Tuning a minibinder against exodeoxyribonuclease V beta chain

The target is the beta chain of exodeoxyribonuclease V from Enterobacterales, also called RecB, part of a bacterial machine that processes broken DNA. The site lies on a group of beta strands and their neighboring loops, and the binder is a helical protein of 73 residues.

Target sequence, which may cover just one domain: MVFCWQGKYYLLDYKSNWLGEDSSAYTQPAMAQAMAEHRYDLQYQLYTLALHRYLRHRLADYDYQRHFGGVIYLFLRGVAAEHPGNGIFSCRPDGELVMGMDRLFSGVSRATEAEQ

Starting design: QNVNYTSSQVPLILIALLFLAEKLEKGEIEDPEDRKYALRYLRSFVYNPNFVKKAKKDPELYKTVQELRKFVQ

Here is the predicted structure of the unmutated complex.
Amino acid sequence: MVFCWQGKYYLLDYKSNWLGEDSSAYTQPAMAQAMAEHRYDLQYQLYTLALHRYLRHRLADYDYQRHFGGVIYLFLRGVAAEHPGNGIFSCRPDGELVMGMDRLFSGVSRATEAEQ
Amino acid sequence: QNVNYTSSQVPLILIALLFLAEKLEKGEIEDPEDRKYALRYLRSFVYNPNFVKKAKKDPELYKTVQELRKFVQ
């Protein structure tokens, strides 16, 4: 889901994955591993690219650093106010990675047209 | 392990809570256990004294906390 807050755009989802009995099992490394095991990192990277391309066309002064707020995945079973870094996975894909993926997709399109 | 909410964490947490509130309101969280966890999250933050203290430093953030409190009552 795309969510706009104070001029920044965020990609959000929730997950019901069980990583352990309580919030202590839902550290950033544990959530990152679960994200990778389920290929959710590939999913949010592709969604970030799609949003990047969309915003570049919609906003005349578009800037990735300014307009993209990041990705937030809520591991529902692990969030606790006493441990604010647990159960809430957040990251901001590297801008160079996003721009590199953007160039790659543009290069693939040109190669396909040349084959015609 | 002491809870020290940074100025960047509070908005991210609030955005996550607004997302959960919208999902609950629209009935888009179908699993009853997931709904219980989502409600518990909302309540645990909006009534947490340290979280609220930090949110009070920005009127827009504090307004959001008050709106979420009304939702979970």

Every structure and binding outcome here is a computer prediction, and none has been measured in the lab. Mutations are always in the binder, and each variant is built on and compared with the current lead, initially the starting design.

Problem: What does Q9R/L20Y, a pair of mutations in helix 1, do?

Solution: Predicted affinity falls, and the starting design stays the lead. The binder's Gln9 only grazes target Pro84, while its Leu20 rests against target Leu74 and Leu76. The variant has no reliable modelled pose. Tyrosine may crowd that leucine patch, but the arginine could also be responsible.

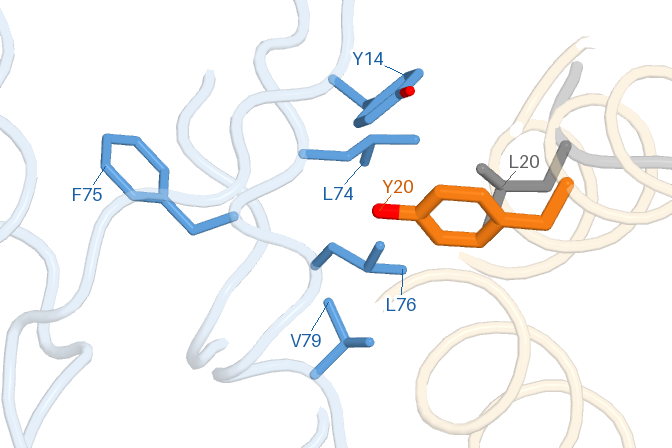
L20Y beside target Leu74, Leu76 and Val79, with the old side chain gray, the new one orange and target residues blue. Here and below, any dashes link polar atoms that lie close in one sampled model; the text goes by what most predictions agree on, which may be fewer bonds.

Problem: How does A38P/F45D in helix 2 fare?

Solution: It comes out far behind in the prediction and is dropped. In the lead, binder Ala38 brushes target Leu76, and binder Phe45 covers target Val79, Ala80 and Ala81. The variant cannot be placed with confidence. Proline tends to break helices and aspartate is a poor partner for a nonpolar loop, so either could be at fault.

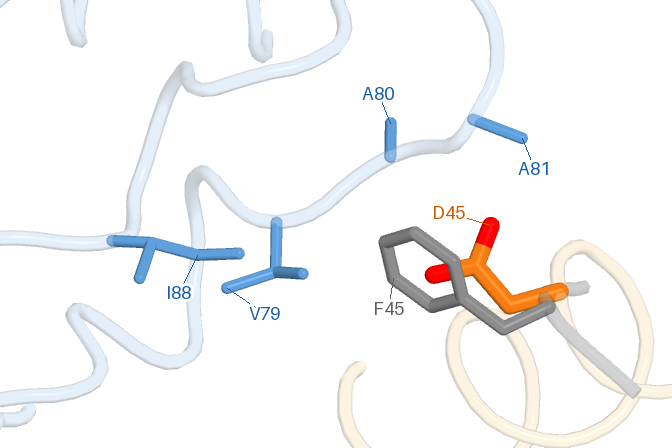
F45D with target Val79, Ala80, Ala81 and Ile88.

Problem: What happens with I15V/L18I in helix 1?

Solution: Predicted binding is about the same, so the lead stands. Binder Val15 reaches target Phe3, Trp5, Tyr10 and Leu12, as isoleucine does. Binder Ile18 keeps target Phe3 but loses Trp5, which binder Leu61 now touches. This largely aromatic patch seems to tolerate modest reshaping of its greasy partners.

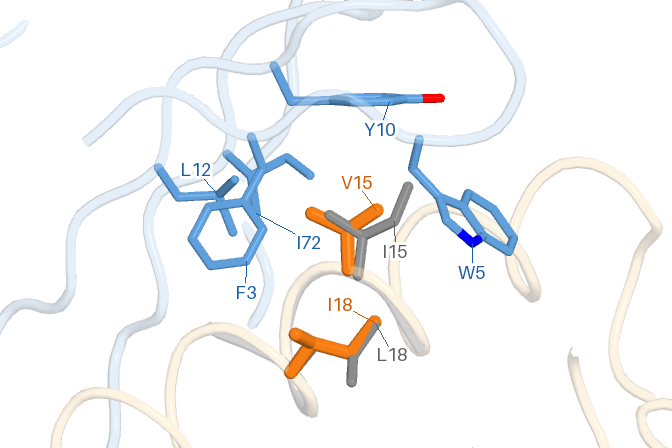
I15V/L18I among target Phe3, Trp5, Tyr10, Leu12 and Ile72.

Problem: What about P11N/N48H, in helix 1 and the loop after helix 2?

Solution: This variant is predicted to bind better and becomes the current lead. Binder Pro11 has no lasting contact, whereas Asn11 hydrogen-bonds to target Trp5. Binder His48 settles against target Ala81, which the smaller asparagine only skims. The binder's Leu12 also gains contact with target Ile72, Ile88 and Ser90. With both mutations made together, neither can claim the gain alone.

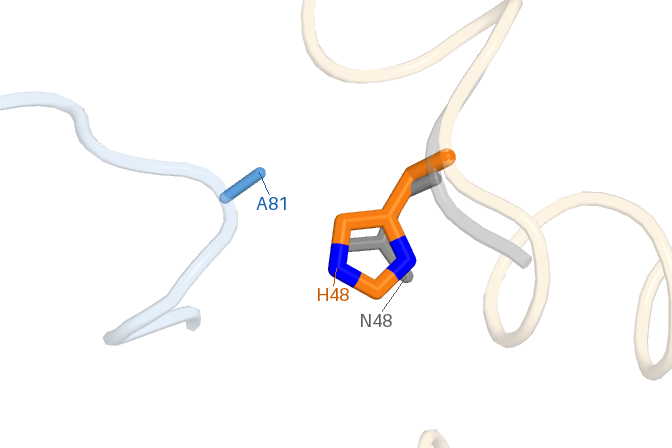
N48H next to target Ala81.

Problem: How does helix 1 take L12P/F19I?

Solution: Predicted affinity falls sharply, and the variant is discarded. The lead's Leu12 lies on target Ile72, Ile88 and Ser90, and its Phe19 spans target Met1, Leu12, Asp13, Tyr14 and Leu74. No trustworthy pose emerges for the variant. Proline may distort the helix, and isoleucine may cover too little of the surface under the ring.

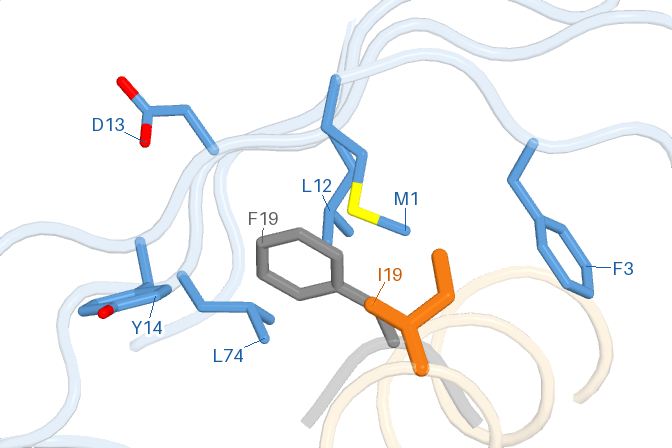
F19I with target Met1, Phe3, Leu12, Asp13, Tyr14 and Leu74.

Problem: What does F45H do in helix 2?

Solution: It comes out ahead in the prediction and joins P11N/N48H in the current lead. Binder His45 keeps target Ala81 but gives up the contact phenylalanine makes with Val79. Binder Asp31 gains a salt bridge to target Arg77, and binder Tyr41 shifts from target Leu76 toward Ala80. Binder Tyr5 and Tyr41 lose hydrogen bonds to the backbone of target Ala81 and Leu76, respectively. A smaller, more polar ring may suit this loop, though such mixed changes give no clear explanation.

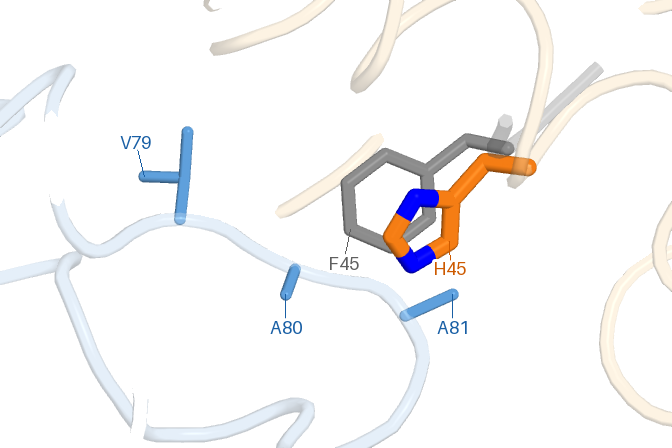
F45H beside target Val79, Ala80 and Ala81.

Problem: Does Y37N in helix 2 change the picture?

Solution: The variant scores level with the current lead and is not kept. Binder Tyr37 leans on target Leu76 and Arg77, while asparagine touches Leu76 and hydrogen-bonds to its backbone. The salt bridges from binder Asp31 and Asp34 to target Arg77 disappear, and binder Glu60 gains a hydrogen bond to target Gln6. The gains may offset the losses, or the bridges may be worth little.

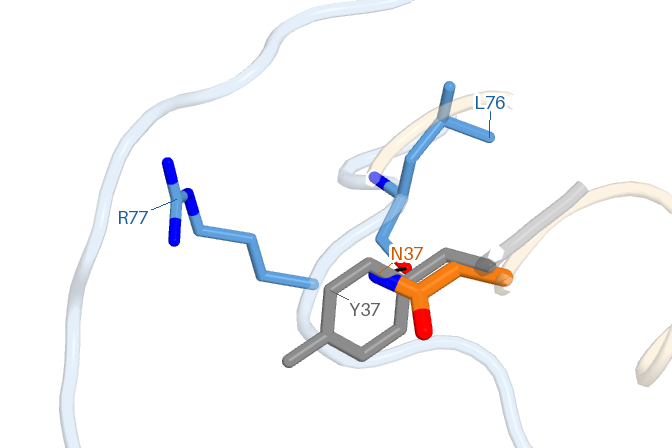
Y37N with target Leu76 and Arg77.

Problem: What is the effect of F19Y in helix 1?

Solution: Predicted affinity holds steady, and phenylalanine stays. Binder Tyr19 covers the same target residues: Met1, Leu12, Asp13, Tyr14 and Leu74. The shared ring probably does the work, with room left for a hydroxyl.

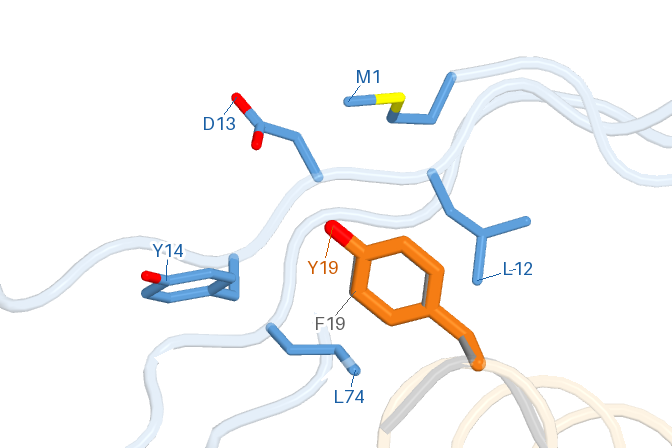
F19Y against target Met1, Leu12, Asp13, Tyr14 and Leu74.

Problem: How does Q9N in helix 1 compare?

Solution: It is predicted to bind worse and is set aside. Binder Gln9 lightly touches target Pro84 and Gly85, but asparagine, a carbon shorter, holds no stable contact. Binder Tyr5 also loses its place on target Pro84. Glutamine may help seat this end of the binder, through its reach or its greater liking for helices.

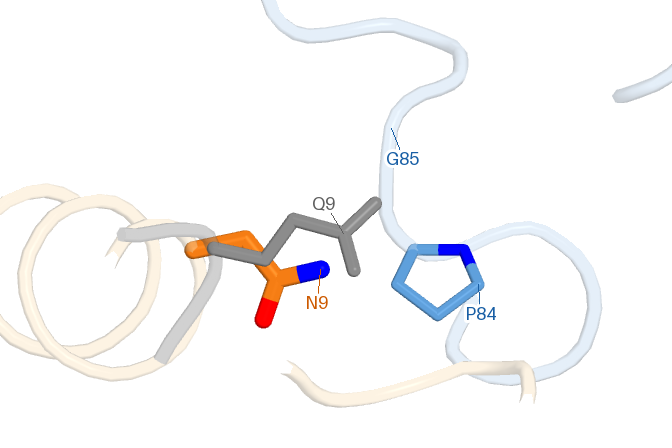
Q9N near target Pro84 and Gly85.

Problem: What comes of I15L/Y37D, in helices 1 and 2?

Solution: The prediction shows no real change, so the lead is retained. Binder Leu15 keeps target Phe3, Trp5, Tyr10 and Ile72 but lets go of target Leu12. Binder Asp37 touches target Leu76 without tyrosine's reach to Arg77. The salt bridges to target Arg77 vanish again, which suggests they are dispensable.

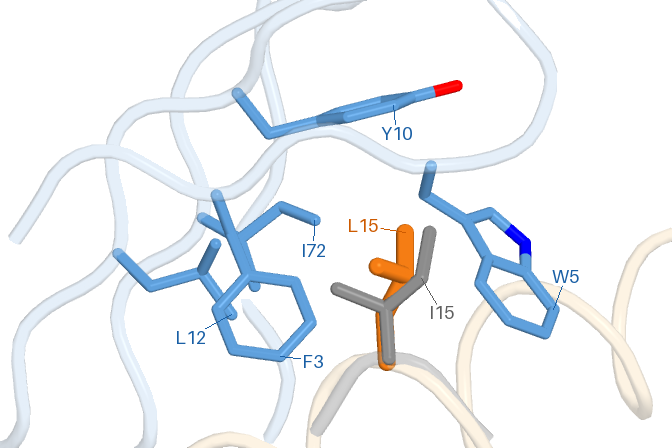
I15L among target Phe3, Trp5, Tyr10, Leu12 and Ile72.

Problem: And L20I/E22H, both in helix 1?

Solution: The pair comes out even in the prediction and is not carried forward. Binder Ile20 sits on target Leu74 and Leu76 just as leucine does, and binder His22 takes over glutamate's contact with target Met1. Binder Tyr41 slips off target Ala80. A similarly sized hydrocarbon seems sufficient for the leucine patch.

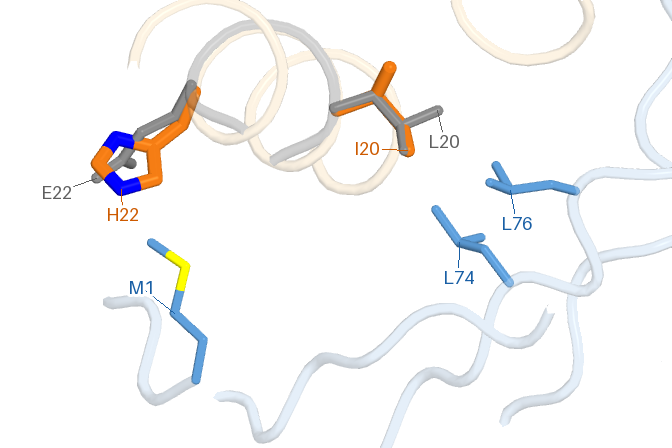
L20I/E22H with target Met1, Leu74 and Leu76.

Problem: What follows from F19T/E22R in the same helix?

Solution: This variant scores below the current lead, which remains in place. Binder Thr19 holds target Met1 and Leu12 but loses Asp13, Tyr14 and Leu74. Binder Arg22 lies on target Phe3 instead of Met1, and binder Lys23 picks up target Tyr14. Losing the ring is a plausible cause, since tyrosine is tolerated here, but the arginine may contribute.

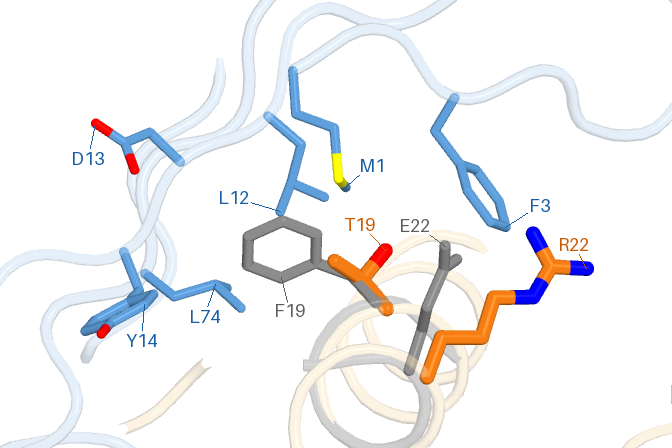
F19T/E22R with target Met1, Phe3, Leu12, Asp13, Tyr14 and Leu74.

Problem: How does E28F/D34W, in the loop after helix 1 and in helix 2, perform?

Solution: It is predicted to bind much worse and is rejected. Binder Asp34 hydrogen-bonds to target Ser16, touches Leu76 and pairs with Arg77. Tryptophan lies against Ser16 and Leu76 but makes neither polar link. Binder Phe28 forms a backbone hydrogen bond to target Tyr14, which glutamate hardly reaches. The lost Ser16 bond or the added bulk could explain the drop, though the mutations are not tested separately.

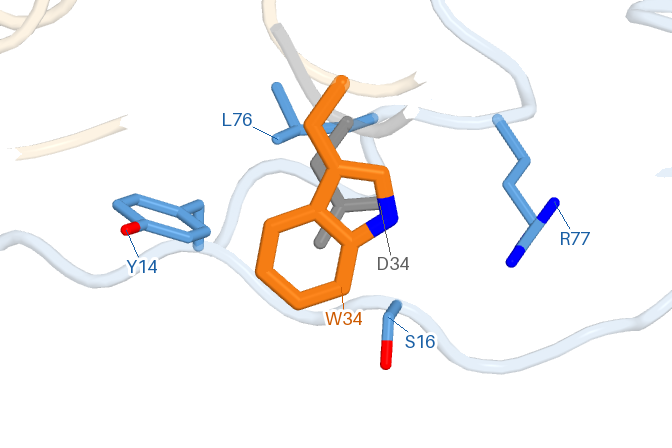
D34W beside target Tyr14, Ser16, Leu76 and Arg77.

Problem: What does N11S do in helix 1?

Solution: Predicted affinity is essentially unchanged, and the lead keeps asparagine. Binder Ser11 loses the hydrogen bond to target Trp5 and finds no steady replacement. That bond therefore seems unlikely to explain the earlier gain from P11N/N48H, which may owe more to removing proline or adding histidine.

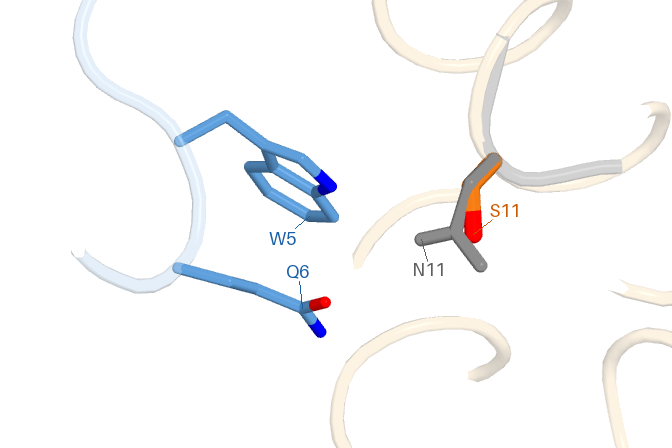
N11S near target Trp5 and Gln6.

Problem: What about reversing a loop charge with E28K?

Solution: It ties with the current lead in the prediction and is not adopted. Binder Glu28 scarcely meets target Tyr14, while Lys28 makes a backbone hydrogen bond to it. Phenylalanine here makes that bond too, so it appears to need no particular side chain and to add little.

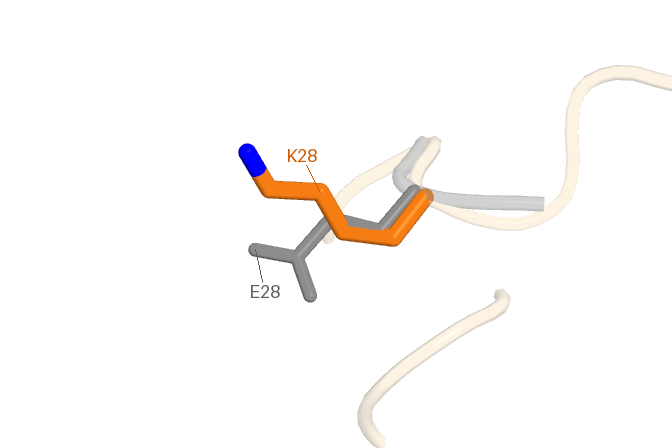
E28K, with no target residue close enough to be drawn.

Problem: How does D34E in helix 2 turn out?

Solution: The variant is predicted to bind about as well, and aspartate stays. Binder Glu34 preserves the hydrogen bond to target Ser16 and the contact with Leu76, while neither it nor binder Asp31 bridges to target Arg77. Set beside the tryptophan variant, this hints that the Ser16 bond or a modest size matters more than the salt bridges.

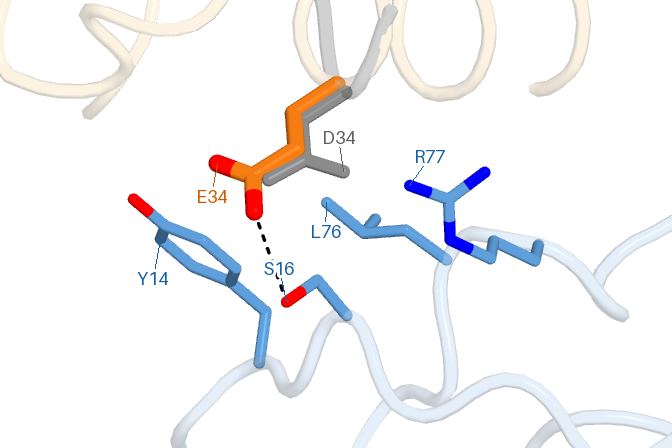
D34E with target Tyr14, Ser16, Leu76 and Arg77.

Problem: What happens with Y5F in the binder's N-terminal loop?

Solution: Predicted affinity rises, and Y5F is carried into the current lead. Either ring rests on target Pro84, so the contacts do not explain the gain. Binder Tyr5 has lacked its hydrogen bond to target Ala81 since F45H, and shedding an unpartnered hydroxyl may be favorable.

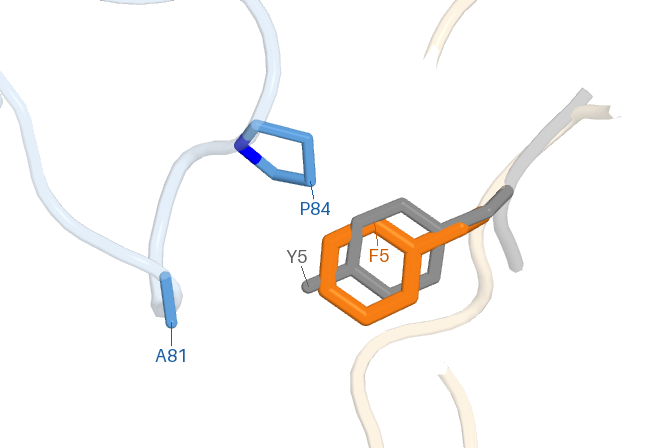
Y5F beside target Ala81 and Pro84.

Problem: What does E25K in helix 1 do?

Solution: The prediction barely moves, and the lead is unchanged. Neither glutamate nor lysine keeps in contact with the target, which probably explains why reversing this charge matters so little.

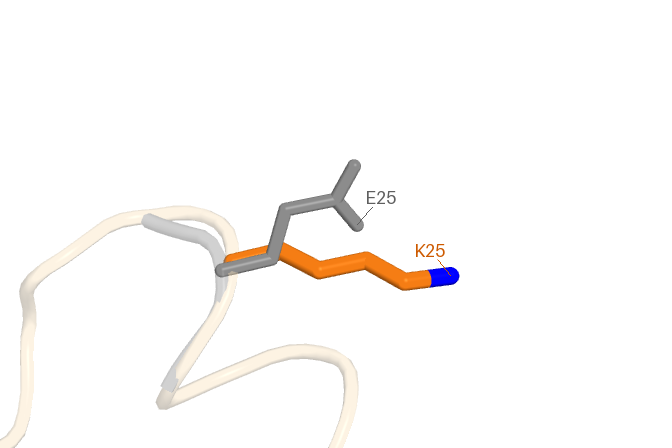
E25K, with no target residue near enough to be shown.

The best design overall carries Y5F/P11N/F45H/N48H. It comes out far ahead of the starting design in the prediction, and its interface is modelled with confidence.

Final design: QNVNFTSSQVNLILIALLFLAEKLEKGEIEDPEDRKYALRYLRSHVYHPNFVKKAKKDPELYKTVQELRKFVQ

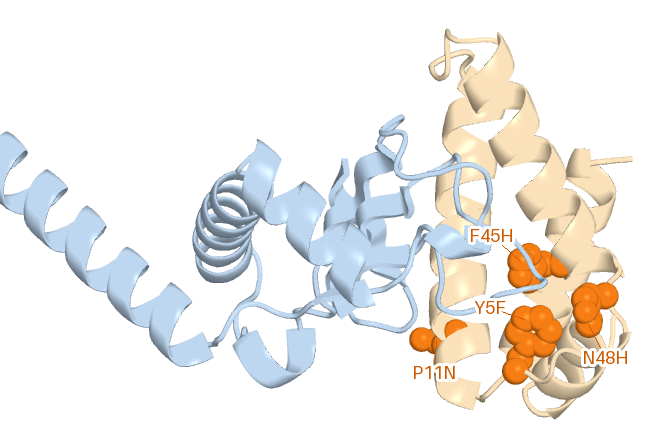
The whole final complex, with the target pale blue, the binder pale orange and the side chains that differ from the start as orange spheres.

What does this target want from a binder? The predictions favor a hydrophobic face on helix 1, laid across the target's strands. Binder positions 15 and 18 take aliphatic side chains against the patch around target Phe3 and Trp5, while leucine at 12 covers target Ile72 and Ile88. Position 19 does best with an aromatic ring, and position 20 accepts leucine or isoleucine against target Leu74 and Leu76.

Along the target's loops, the predictions favor phenylalanine at binder position 5 on target Pro84, glutamine at 9, and histidine at 45 on target Ala81, with binder Tyr41 alongside. Position 34 suits an acidic residue that reaches target Ser16. Asparagine or serine at 11 does well together with histidine at 48. Binder positions 25, 28 and 37 accept quite different side chains, and salt bridges to target Arg77 appear optional.

The predictions argue against shortening binder Gln9 to asparagine. On the weaker evidence of paired mutations, they also discourage proline at binder positions 12 and 38, losing the ring at 19, aspartate at 45, arginine at 9 or 22, and bulky aromatics at 20, 28 or 34.